# Recognition of a Rheinheimera N-acetyltransferase by a helical minibinder

Target, an N-acetyltransferase from Rheinheimera: MQVQHQIPQCCFIYQAEGAEARLEYRLFQAQGQPAVDLYHTFVPPEFRGQGIAALLTTAALEWARQQHLQIHASCSYVARQLEVSGKN

Starting minibinder, 86 residues: GNAERRLIRALGELFARLVKERVKREPDPEKARRLRQHLDAFLAMWDDVKPEEKAEFLADDLQALKRIDPEFYEEVVAAIREKAAQ

A model of the two together, with the target as the first chain:
């Protein structure tokens, strides 16, 4: 089970058996600071119930923190995950 | 109990169907895109959410919908309340 970061396409993907789940982002500047917006998570029916959205989100957040990016989340799932983590 | 869990699952399915149908008839392509992305996020997680947590997850997801389309949010809440009362 492997998450791939496709840097030119600005996404993290998980694929198997001809199906693909993905988390999409975009880079931008927020008040002069480099930032990322995690804006779209899609998991095809074949992968649902297997924790794939969480796997993609974890990979993206680890990468963003390593890159010192200000993290924004237009995707409601990612926004909720950031609130929970920030309160811990 | 089991009846409450079946109801919550049915409410989540109703939610997803309503948003899907709304995306099809939304004339503003930007709003349709935001609604589609919201639906995709919900479906990406729904089957992963533990049965006892689904009601809170759905409630949180409805609040996120309110930020995208508050008038449609009210329609969805009304439909969910009606289904829950049956």
């Amino acid at each position: 089970m492997q998450v791939q970061h496709q840097i030119p396409q600005c996404c993290f993907i998980y694929q198997a058996e001809g199906a693909e789940a993905r988390l999409e982002y975009r880079l931008f500047q927020a008040q002069g600071q480099p930032a990322v917006d995690l804006y779209h998570t899609f998991v095809p029916p074949e992968f649902r119930g297997q924790g794939i959205a969480a796997l993609l989100t974890t990979a993206a957040l680890e990468w963003a923190r390593q890159q010192h990016l200000q993290i924004h989340a237009s995707c409601s799932y990612v926004a909720r995950q950031l609130e929970v983590s920030g309160k811990n | 109990g089991n009846a409450e869990r079946r109801l919550i699952r049915a409410l989540g399915e109703l939610f997803a169907r309503l948003v899907k149908e709304r995306v099809k008839r939304e004339p503003d392509p930007e709003k349709a895109r935001r609604l589609r992305q919201h639906l995709d996020a919900f479906l990406a997680m729904w089957d992963d959410v533990k049965p006892e947590e689904k009601a809170e997850f759905l409630a949180d997801d409805l609040q996120a919908l309110k930020r995208i389309d508050p008038e449609f949010y009210e329609e969805v809440v009304a439909a969910i309340r009606e289904k829950a009362a049956q």

The site on the target comprised a strand (Tyr39 to Phe42), loop residues (Val43, Arg48 to Gly51, Cys75) and helical residues (Ile52, Ala53, Ser76, Tyr77, Arg80). The binder met it mainly through helix 2, with helix 3 at the margin.

All structures and binding effects were computed, not measured. Each mutant of the binder was built on and compared with the current lead, initially the starting design.

## 1. Q37Y/D61F

Q37Y/D61F was predicted to be severely damaging. Binder Gln37, in helix 2, had rested against target His40, while Asp61 in helix 3 only grazed target Ser76. With aromatic rings at both positions, the binder could not be placed reliably, and neither mutation could be blamed alone.

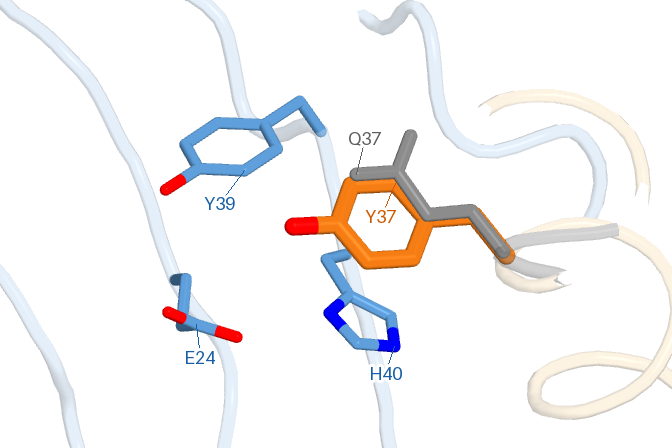
Q37Y overlaid on the lead's pose, with the old side chain gray, the new one orange, and target Glu24, Tyr39 and His40 blue. Throughout, dashed lines are the polar contacts of just the one model drawn; only those that persist from model to model count as bonds in the text.

## 2. D40Y/A41N

This mutant was expected to be a much weaker binder. Binder Asp40 had hydrogen-bonded to target His40 and lain against target Phe42; its neighbour Ala41 had skimmed target Thr41, Cys75 and Ser76. No dependable complex emerged, perhaps because a bulky tyrosine could not reproduce the short carboxylate's hydrogen bond.

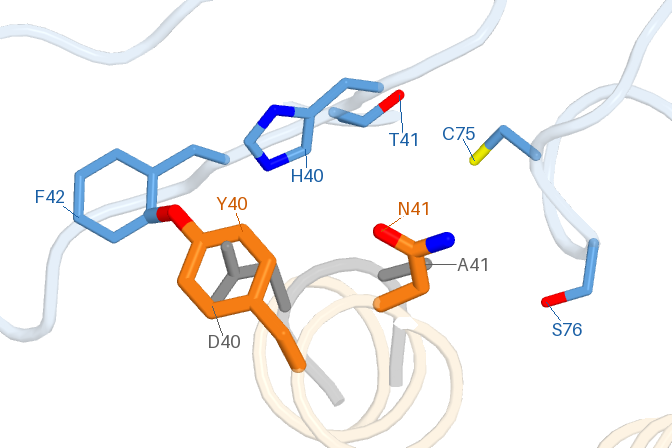
D40Y and A41N with target His40, Thr41, Phe42, Cys75 and Ser76.

## 3. A41W/D48P

The modelled interaction got far weaker with A41W/D48P. Binder Asp48 had hydrogen-bonded to the backbone of target Gly49, Gln50 and Gly51, a natural role for a carboxylate facing loop amides. Proline lacks that group and can distort a helix, while tryptophan may have overfilled the space around binder Ala41. The mutant's placement was too uncertain to tell.

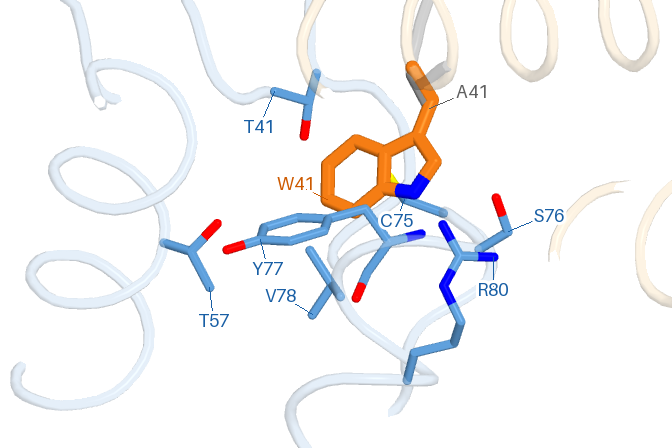
A41W overlaid on the lead's pose, with target Thr41, Cys75, Ser76 and Tyr77.

## 4. L43K/F57A

L43K/F57A was expected to hurt greatly. Binder Leu43 had leaned on target Arg48, and Phe57 in helix 3 had brushed target Arg80. Lysine would bring a like charge near target Arg48, and alanine might deprive the binder's fold of hydrophobic support, but no trustworthy arrangement was found to check either idea.

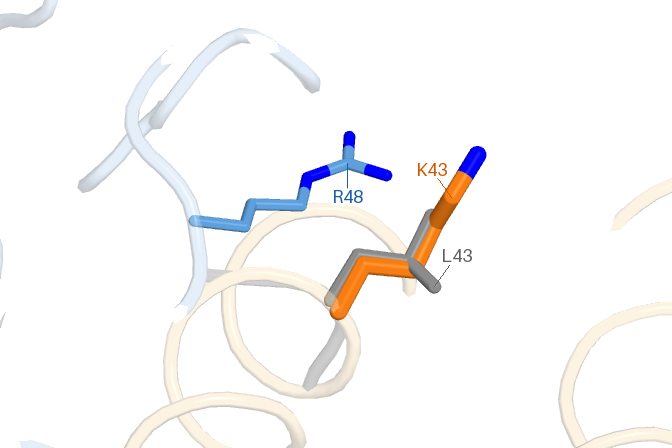
L43K overlaid on the lead's pose, beside target Arg48.

## 5. D40N/L43A/M45Q

Together, these helix 2 mutations were predicted to be highly damaging. Binder Met45 had nestled against target Ala53 and Tyr77, a largely nonpolar surface probably less suited to glutamine. The other mutations removed the charge beside target His40 and shortened the side chain meeting target Arg48. The resulting binding mode was unresolved.

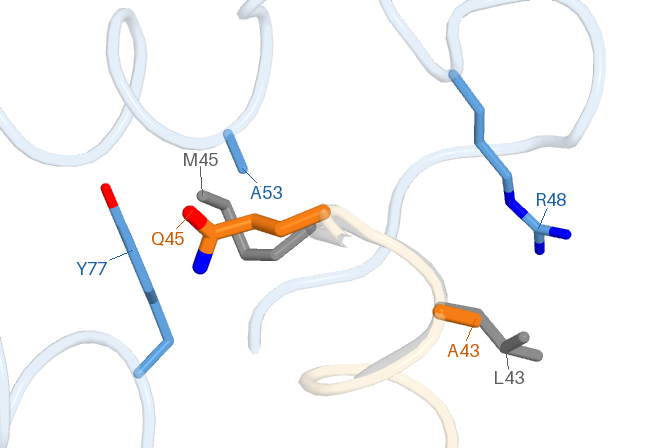
L43A and M45Q overlaid on the lead's pose, with target Arg48, Ala53 and Tyr77.

## 6. D40E/L43I/F57L

A much weaker binder was expected from D40E/L43I/F57L. The binder kept an acid where it had met target His40 and hydrophobic residues where it had approached target Arg48 and Arg80, yet lost its well-defined orientation. Side-chain length and shape therefore seemed to matter beyond chemical class.

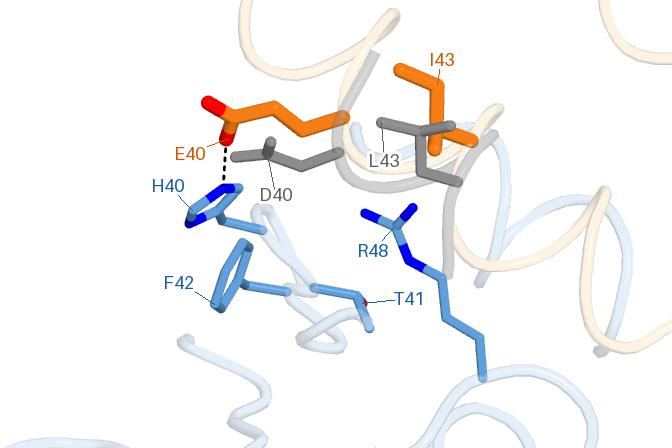
D40E and L43I with target His40, Thr41, Phe42 and Arg48.

## 7. K24E/D61H

K24E/D61H made the modelled interaction far weaker. Binder Lys24, in helix 1, had made no lasting target contact, and binder Asp61 had scarcely reached target Ser76. These sparse contacts did not explain why the mutant lacked a reliable fit.

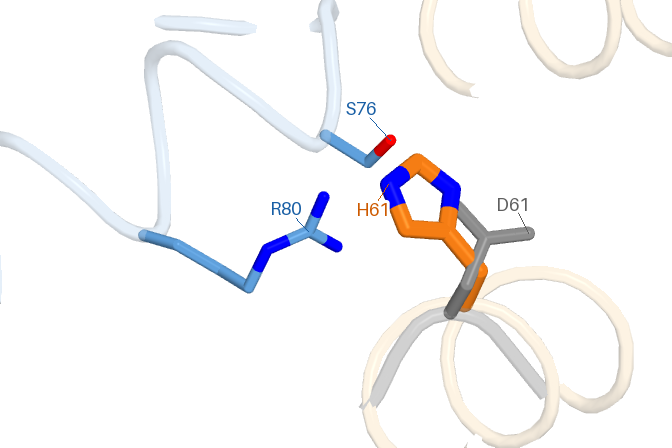
D61H overlaid on the lead's pose, near target Ser76 and Arg80.

## 8. D40K/D48E/F57W

This combination was predicted to be very damaging. It reversed the charge facing target His40, lengthened the acid that had bonded to the target's Gly49 to Gly51 backbone, and enlarged the ring near target Arg80. Disruption of either hydrogen-bonding site could have accounted for the absence of a convincing complex.

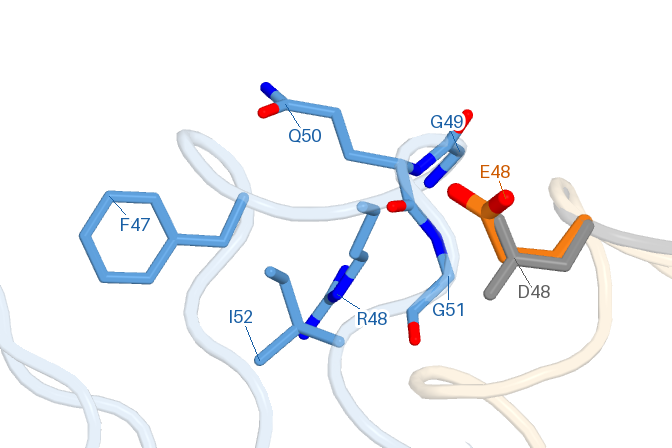
D48E overlaid on the lead's pose, with target Phe47 through Ile52.

## 9. V19I/Q37F/M45V

V19I/Q37F/M45V was expected to hurt badly, leaving the starting design as the current lead. Binder Val19, in helix 1, had no persistent target partner. Phenylalanine replaced a flexible amide beside target His40, and valine offered less reach than methionine toward target Ala53 and Tyr77. Valine also favors helices less, though the uncertain complex left the cause open.

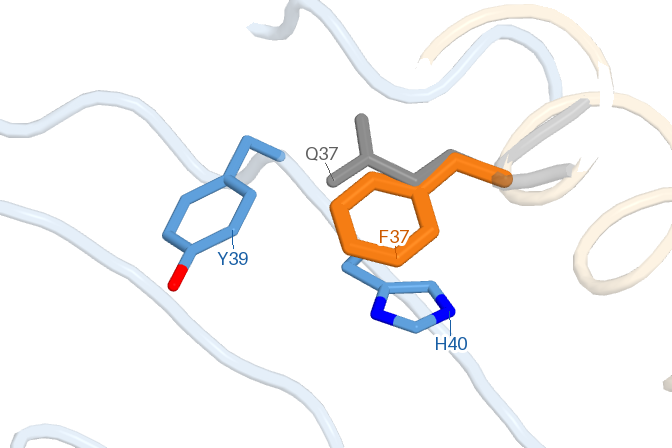
Q37F overlaid on the lead's pose, beside target Tyr39 and His40.

## 10. A16V/K24A/A64H

The modelled interaction got far stronger with A16V/K24A/A64H, which became the current lead. In binder helix 3, Ala64 had only grazed target Ser76, whereas His64 settled against it. The larger, polar ring plausibly filled a gap beside the hydroxyl. Binder positions 16 and 24 had no regular target contact before or after, but could have influenced helix 1, so histidine could not take sole credit.

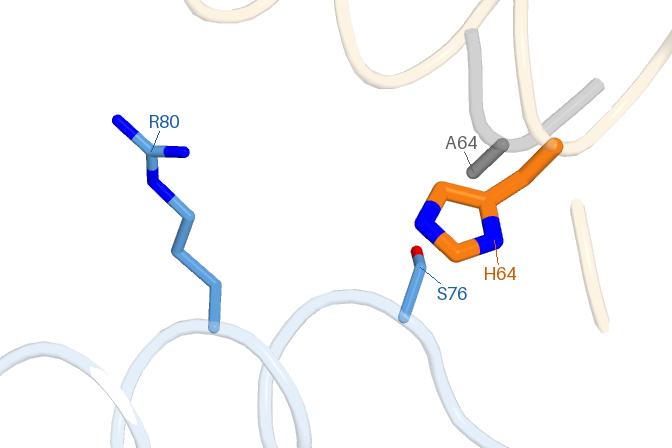
A64H with target Ser76 and Arg80.

## 11. Q37F/D48E/H64W

Q37F/D48E/H64W was predicted to be severely damaging. In the current lead, Gln37 lay against target Tyr39 and His40, binder Asp48 held the target loop's backbone, and binder His64 met target Ser76. No replacement contacts could be assigned with confidence. As in mutant 8, glutamate's extra methylene may have misaligned the carboxylate.

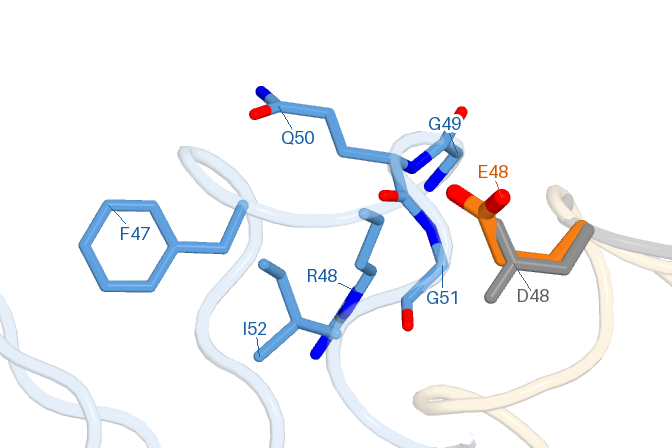
D48E superposed on the lead's pose, alongside target Phe47 through Ile52.

## 12. V16G/M45V/H64L

This mutant was expected to be a far weaker binder. Its Val45 still touched target Tyr77, its Leu64 still met target Ser76, and position 16 remained without a stable target partner, so the contacts did not explain the loss. Glycine may have loosened helix 1, or the new side chains may have fitted the same partners less well.

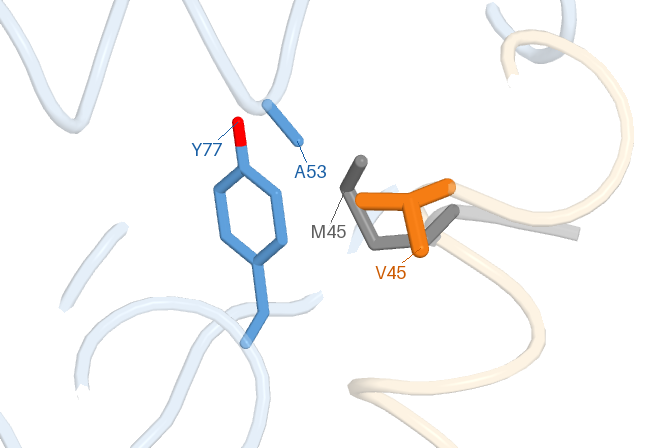
M45V with target Ala53 and Tyr77.

## 13. A44N/M45A

With A44N/M45A, the modelled interaction became much weaker. Binder Ala44 had sat against target Val43, and binder Met45 against target Tyr77. The mutant had no clear docking geometry; asparagine may have crowded a close nonpolar contact while alanine left a gap next door.

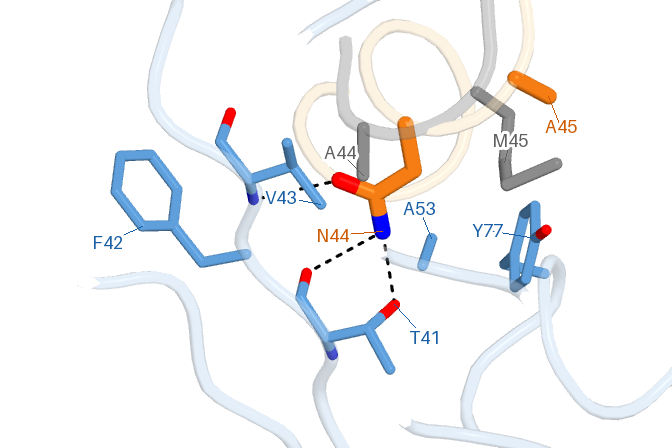
A44N and M45A with target Thr41, Phe42, Val43, Ala53 and Tyr77.

## 14. D47K/D48A/H64T

D47K/D48A/H64T was expected to hurt greatly. Binder Asp47 had lain alongside target Arg48, where lysine risked repulsion. Alanine removed the carboxylate that bonded to the target loop, and threonine shortened the side chain facing target Ser76. Any of these could have contributed to the poorly defined complex.

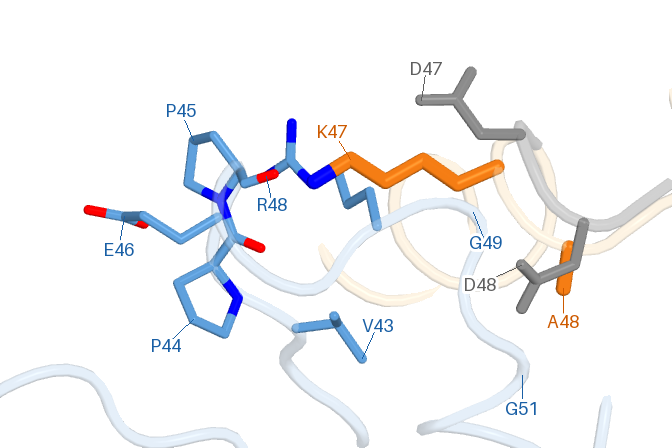
D47K and D48A overlaid on the lead's pose, with target Val43, Glu46, Arg48, Gly49 and Gly51.

## 15. L43D/D48H

The pair L43D/D48H was predicted to be highly damaging. Aspartate offered target Arg48 an opposite charge but gave up leucine's nonpolar surface, while histidine was probably a poor substitute for the carboxylate at the target's Gly49 to Gly51 backbone. The binder's position could not be established.

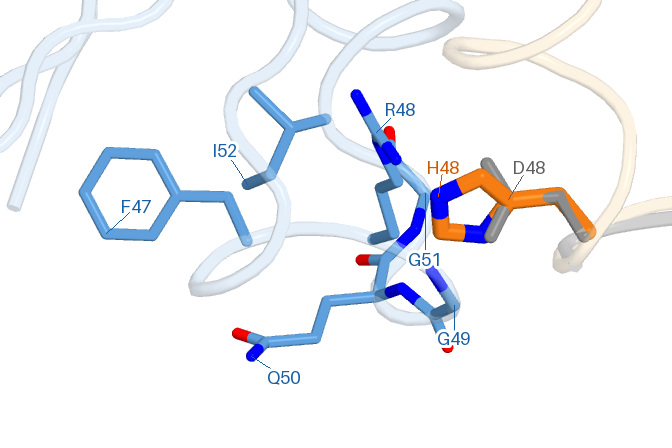
D48H overlaid on the lead's pose, with target Phe47 through Ile52.

## 16. A41D/D61F

A41D/D61F was predicted to be advantageous and was carried forward. Binder Ala41 had merely brushed target Thr41 and Cys75; Asp41 hydrogen-bonded to the former's backbone and rested against the latter. Binder Phe61 met target Ser76, whereas Asp61 had lacked a consistent contact in the preceding lead.

A short acid apparently suited the exposed strand backbone, although neither mutation was tested alone. D61F had also appeared in mutant 1, showing that a mutation from an unfavorable combination could belong to a favorable one.

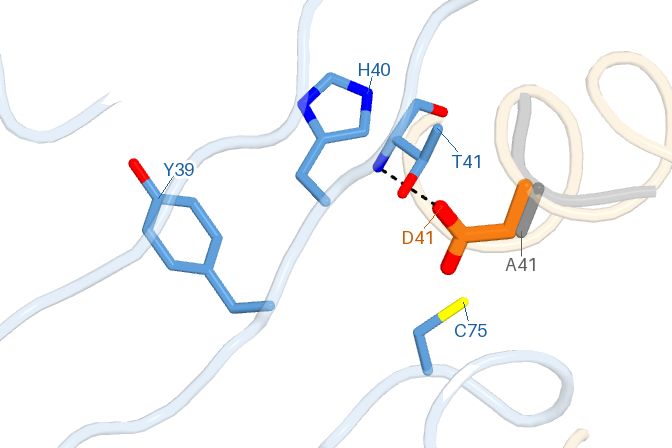
A41D with target Tyr39, His40, Thr41 and Cys75.

## The final design

The best design overall carried A16V/K24A/A41D/D61F/A64H: GNAERRLIRALGELFVRLVKERVAREPDPEKARRLRQHLDDFLAMWDDVKPEEKAEFLADFLQHLKRIDPEFYEEVVAAIREKAAQ

It was expected to be a far stronger binder than the starting design. In its confidently modelled interface, binder His64 hydrogen-bonded to target Ser76, and the binder's unmutated Glu56 formed a salt bridge with target Arg80.

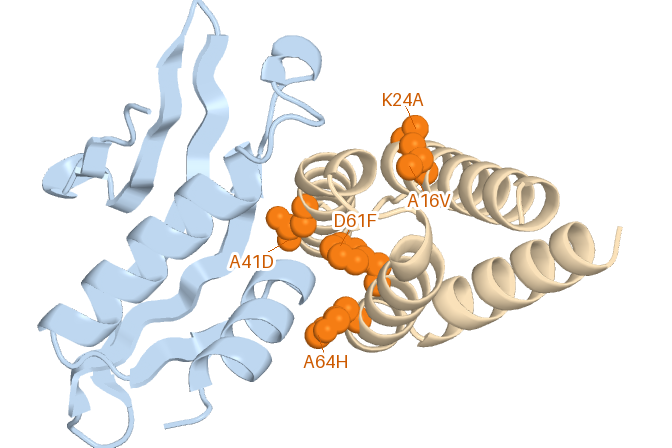
The final complex, with the target pale blue, the binder pale orange and side chains differing from the start as orange spheres.

## What the target wants from a binder

The predictions favored short acids along binder helix 2: Asp40 for target His40, Asp41 for the backbone of target Thr41, and Asp48 for the target's Gly49 to Gly51 backbone. Around them, the favored design kept Gln37 against target His40, Leu43 and Asp47 against target Arg48, a small Ala44 against target Thr41 and Val43, and a long, nonpolar Met45 against target Tyr77. On helix 3, it presented the rings of Phe61 and His64 to target Ser76, and an acid, Glu56, to target Arg80.

The predictions disfavored combinations that replaced binder Asp40 or Asp48, even with glutamate, shortened binder Met45, put an aromatic ring at binder position 37, or brought lysine near target Arg48. Because every mutant carried several mutations, these preferences for individual positions remained inferences.